Shaping an antibody against a nuclear transport factor 2 family protein

An arginine projects from a helix of the target, a nuclear transport factor 2 family protein from Piscinibacter, and meets both chains of the starting antibody Fv. All structures and binding effects here are computed rather than measured, and may be mistaken.

Target sequence: MKTTETDVLCHSPEAAVRSLQAAYRRGDLEAAVRCQDFRSEAILRMRRQAISFDAEAIERKARSLELSFRQATVERWPDFEGVTSTITSVEQIFDEFYMAIETGTVGACTYVRTLHLSWIGNRWSVLGAMHRPCTHG

Starting antibody: VH: QVQLVQSGAEVKKPGSSVKVSCEASGVTINDSAFSWVRQAPGQGLEWMGGIDPNFGEINYAQKFQGRVTITADGLTSTVYMELSRLRSEDTAVYFCARADNILGFLVDALDIWGQGTMVTVSA VL: DIQMTQSPSSLSASVGDRVTITCRASQSISRYLNWYQQKPGKAPSLLIFSASSLQSGVPSRFSGSGSGTDFTLTISSLQPEDFATYYCQQSLLLPLTFGQGTKVEIK

That arginine is Arg48. Antibody residues are marked heavy-chain or light-chain, and unmarked residues belong to the target. Numbering is sequential along each chain.

What comes of pairing heavy-chain T28S with light-chain S53A? The CDR-H1 threonine hydrogen-bonds to Arg76, and the CDR-L2 serine grazes Ile101 and Val112. The pair is predicted to be harmless, and the starting design remains the baseline, the best so far. The hydrogen bond disappears, suggesting it is dispensable, while alanine only brushes Val112.

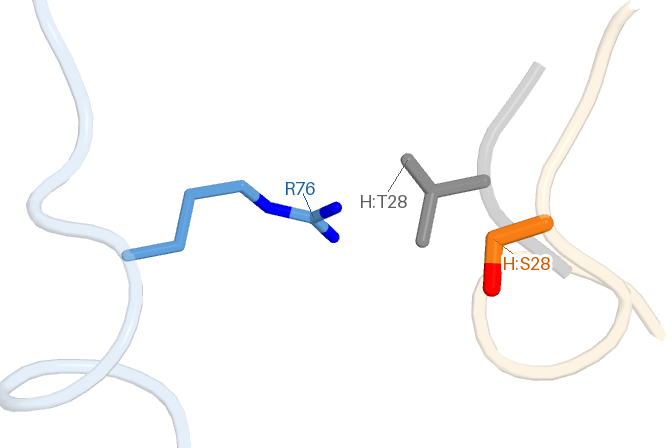
Heavy-chain T28S is shown near Arg76, with the old side chain gray, the new one orange and target residues blue. In every panel, a dashed line is a polar contact in that particular model; a bond that most other predictions lack is treated as absent in the text.

Does heavy-chain L103F matter, given that this CDR-H3 leucine has no lasting target contact? No change is predicted, so the baseline stands. The larger phenylalanine finds no steady partner either.

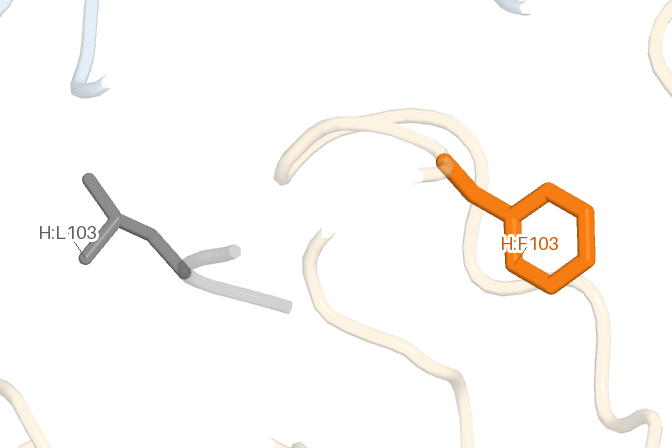
Heavy-chain L103F is shown with the old antibody laid onto the new pose and no target residue close enough to draw.

What about heavy-chain D31E and L106H? The CDR-H1 aspartate forms a salt bridge with Arg76, and the CDR-H3 leucine rests against Leu44, Arg48 and His116. This trial is expected neither to help nor to hurt, and is set aside. Glutamate keeps the bridge and histidine still meets Leu44 and His116, perhaps preserving enough despite reduced contact with Arg48.

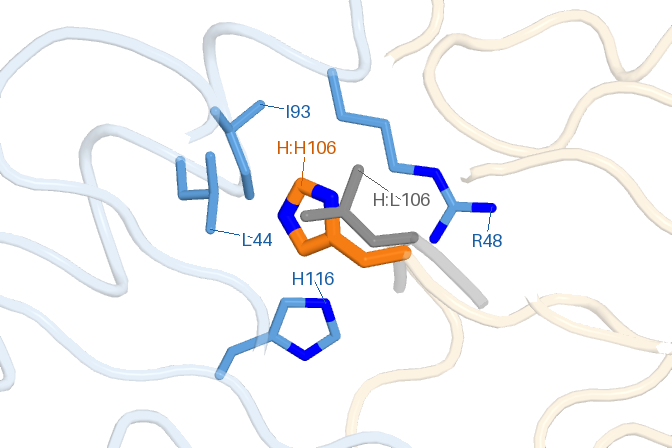
Heavy-chain L106H is shown among Leu44, Arg48, Ile93 and His116.

How does heavy-chain F55H fare in CDR-H2, where phenylalanine lies against helical Leu65 and Ser68? The substitution is predicted to be helpful and enters the baseline. Histidine instead leans on Arg45 and hydrogen-bonds to it. A ring that can accept a hydrogen bond probably suits this arginine better than a nonpolar one.

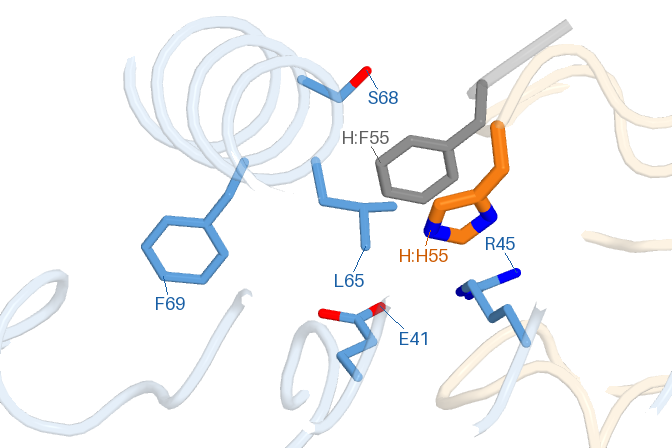
Heavy-chain F55H is shown with Glu41, Arg45, Leu65, Ser68 and Phe69.

What follows from heavy-chain E57D with light-chain F49I? The CDR-H2 glutamate forms salt bridges with Arg45 and Lys61 and a hydrogen bond with Gln49, while the framework phenylalanine covers Val112 and Arg113. The result is a predicted loss, and neither is kept. The shorter aspartate holds both bridges but loses the bond to Gln49, and isoleucine merely skims Val112. Reduced reach at either position could be responsible.

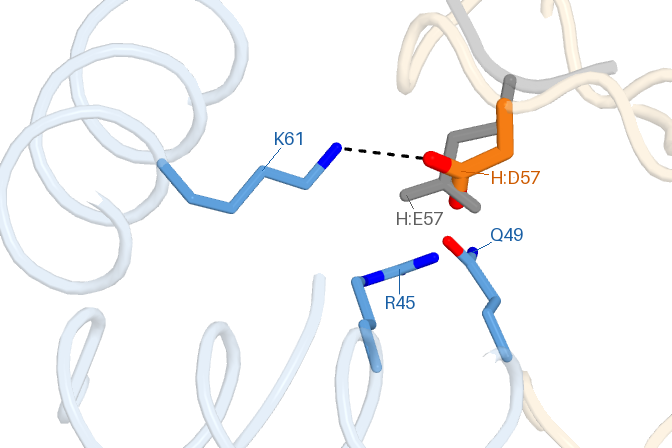
Heavy-chain E57D is shown beside Arg45, Gln49 and Lys61.

How do light-chain F49M and S50D suit the target's strands? The phenylalanine contacts Val112 and Arg113, while the CDR-L2 serine touches Met99 and hydrogen-bonds to Thr114. Together they are expected to hurt, leaving the baseline unchanged. Aspartate preserves the serine's contacts, but methionine only grazes Thr114. Losing the aromatic ring is a plausible cause shared with the previous trial, though the new negative charge may also contribute.

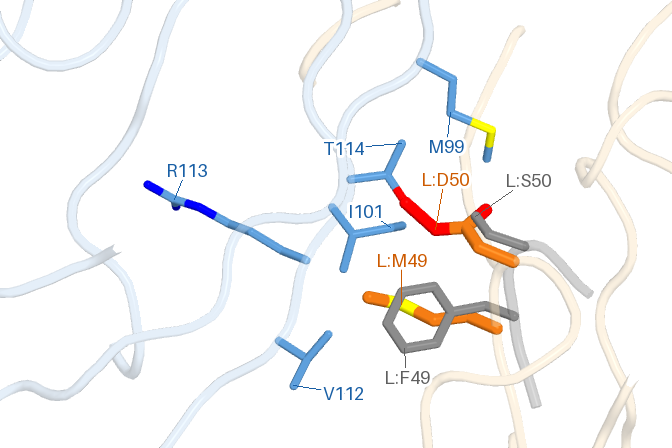
Light-chain F49M and S50D are shown with Met99, Ile101, Val112, Arg113 and Thr114.

What do light-chain L92I and L94T do in CDR-L3? The first leucine hardly reaches Arg48, while the second presses against it and shares a backbone-to-backbone hydrogen bond with it. The pair is predicted to be harmless but is not adopted. Isoleucine stays peripheral, and threonine keeps the bond and adds another to the Arg48 backbone. That may offset the loss of the salt bridge between heavy-chain Asp108 and Arg48.

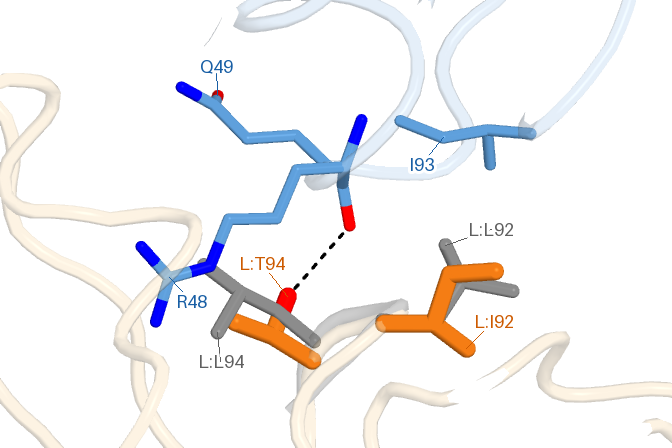
Light-chain L92I and L94T are shown near Arg48, Gln49 and Ile93.

What happens with heavy-chain L106I and light-chain S53I? In the current baseline, the leucine only brushes His116, and the serine skims Ile101 and Val112. A predicted gain carries both forward. The heavy-chain isoleucine nestles against Leu44, Arg48 and His116, and the light-chain one against Ile101 and Val112. Closer nonpolar packing is the likely reason, though this trial cannot separate the two.

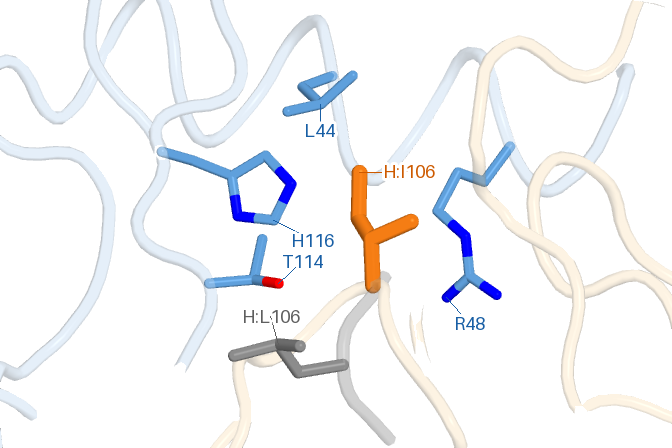
Heavy-chain L106I is shown among Leu44, Arg48, Thr114 and His116.

Do heavy-chain N59L and light-chain S30K shift the balance? The CDR-H2 asparagine lies against Gln49, and the CDR-L1 serine scarcely meets Glu91. Predicted binding is about the same, so the baseline holds. Leucine reaches Gln49 and Ile51, and lysine lies along Glu91 and Ile93. Heavy-chain Ile106, however, loses its packing against Leu44 and Arg48, so the changes may cancel.

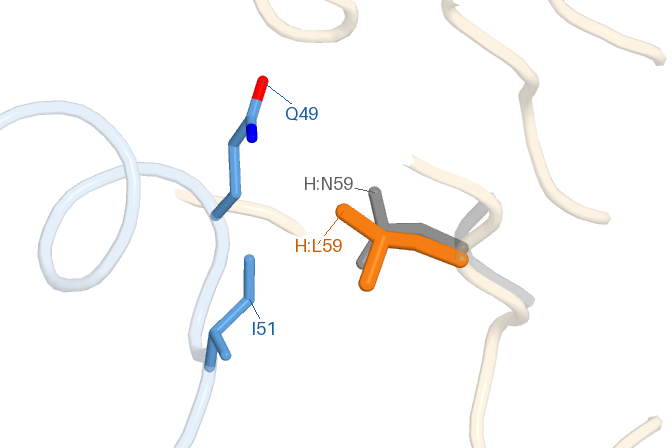
Heavy-chain N59L is shown beside Gln49 and Ile51.

What if heavy-chain I106L alone restores leucine where isoleucine meets Leu44, Arg48 and His116? The reversal is predicted to be harmless, and the baseline keeps isoleucine. Leucine makes the same contacts, which points to light-chain S53I as the likelier source of the earlier gain.

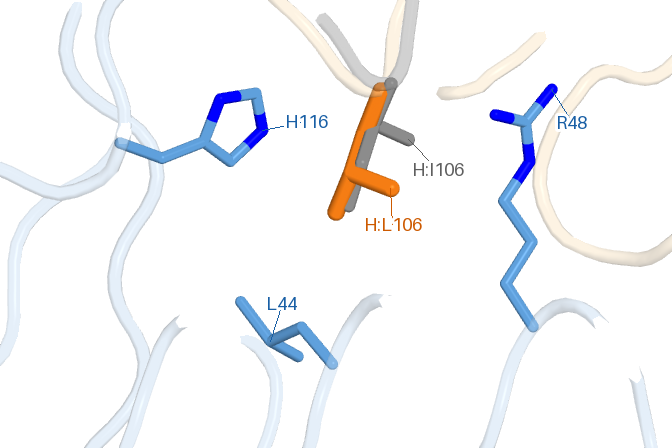
Heavy-chain I106L is shown with Leu44, Arg48 and His116.

Where do light-chain S30T and S50Y lead? The first serine lightly touches Glu91, and the second hydrogen-bonds to Thr114. The combination is expected to help and becomes the baseline. Threonine only grazes Ile93, whereas tyrosine trades the hydrogen bond for packing across Met99, Ile101 and Thr114. A broad ring plausibly suits this largely nonpolar strand surface, although neither substitution is tested alone.

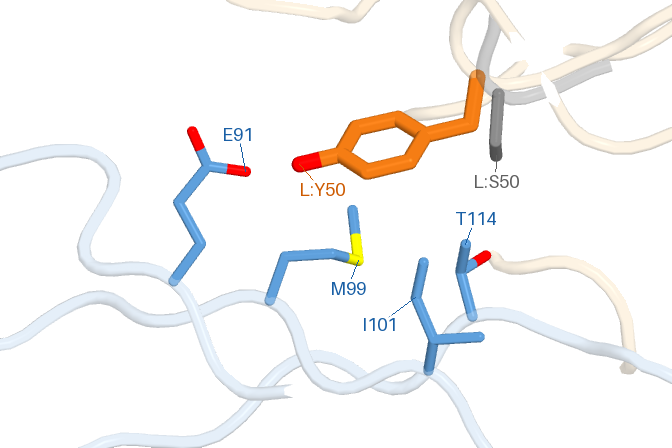
Light-chain S50Y is shown with Glu91, Met99, Ile101 and Thr114.

What is the effect of heavy-chain H55F with light-chain Y50S? The histidine hydrogen-bonds to Arg45 and touches Leu65, while the tyrosine covers Met99, Ile101 and Thr114. This double reversal is predicted to be harmful and is dropped. Phenylalanine contacts Arg45, Leu65 and Ser68 without the hydrogen bond, and serine hardly reaches the strands. This fits the proposed roles of histidine and tyrosine without showing how much each matters.

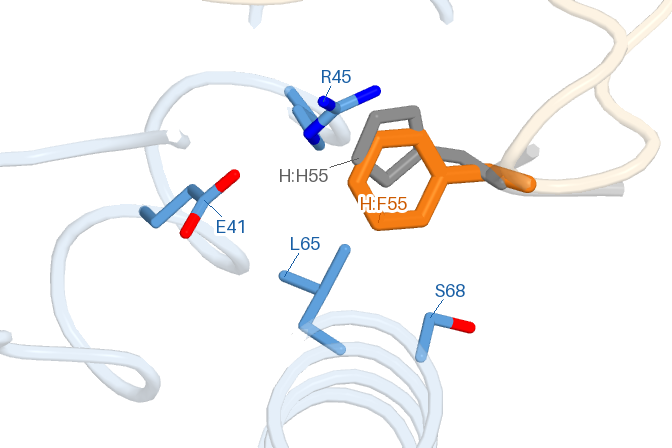
Heavy-chain H55F is shown near Glu41, Arg45, Leu65 and Ser68.

How does the interface respond to heavy-chain D31S and light-chain L92K? The aspartate pairs with Arg76, and the leucine brushes Arg48. Neither gain nor loss is predicted, and the baseline stays. Serine gives up the salt bridge and just reaches His131, while lysine remains marginal. The bridge may be worth little because water competes for charges on a loop.

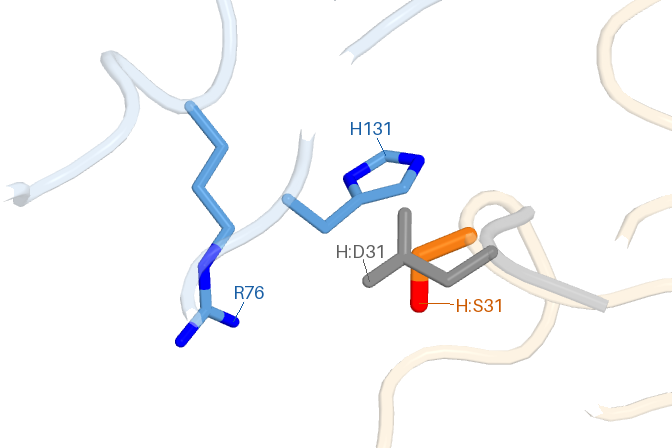
Heavy-chain D31S is shown with Arg76 and His131.

What do heavy-chain I102G and L103F mean for CDR-H3? The isoleucine rests on His131, and the leucine's backbone now hydrogen-bonds to Thr114. The pair is predicted to be harmless and is not carried forward. Glycine skims Ala129 and His131, and phenylalanine grazes Leu127 and Ala129 without the backbone bond. The contacts do not clearly explain why this costs so little.

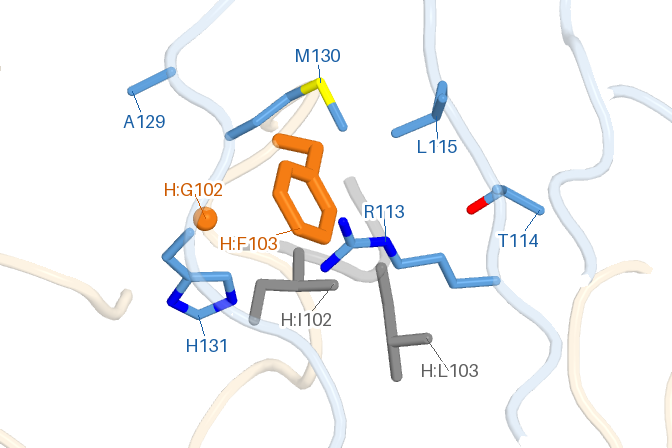
Heavy-chain I102G and L103F are shown near Thr114, Ala129 and His131, with the old antibody laid onto the new pose.

The best design combines heavy-chain F55H and L106I with light-chain S30T, S50Y and S53I. It shows a large predicted gain over the start, and its interface is modelled with confidence.

Final antibody: VH: QVQLVQSGAEVKKPGSSVKVSCEASGVTINDSAFSWVRQAPGQGLEWMGGIDPNHGEINYAQKFQGRVTITADGLTSTVYMELSRLRSEDTAVYFCARADNILGFIVDALDIWGQGTMVTVSA VL: DIQMTQSPSSLSASVGDRVTITCRASQSITRYLNWYQQKPGKAPSLLIFYASILQSGVPSRFSGSGSGTDFTLTISSLQPEDFATYYCQQSLLLPLTFGQGTKVEIK

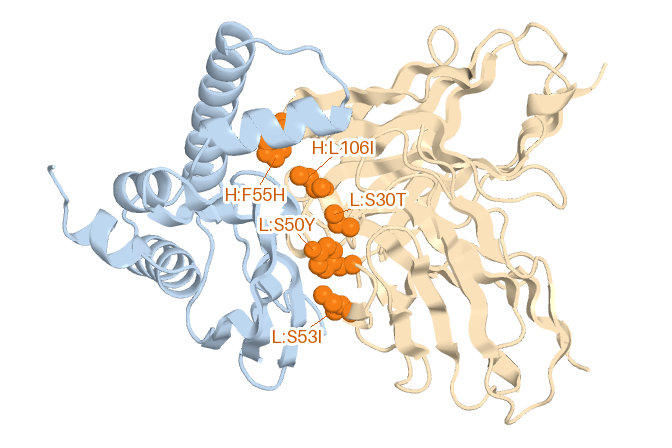
The whole final complex is shown with the target pale blue, the antibody pale orange and side chains that differ from the start as orange spheres.

On the target's helices, the predictions favor polar partners supported by packing. Arg45 takes the acidic heavy-chain Asp52 and Glu57, plus a hydrogen-bonding ring at heavy-chain His55, the only gain made by a lone substitution. Arg48 meets heavy-chain Asp108 and the CDR-L3 backbone, with either leucine or isoleucine serving at heavy-chain position 106. On the strands, the predictions favor larger side chains over serine: an aromatic at light-chain position 50 and a branched nonpolar residue at light-chain position 53, together covering Met99, Ile101, Val112 and Thr114.

Individual contacts with Arg76 and His131 on the loops appear more negotiable. The predictions argue against giving up heavy-chain His55 and light-chain Tyr50 together. They also suggest caution in replacing light-chain Phe49, shortening heavy-chain Glu57 or placing an acid at light-chain position 50, though that evidence comes only from paired substitutions.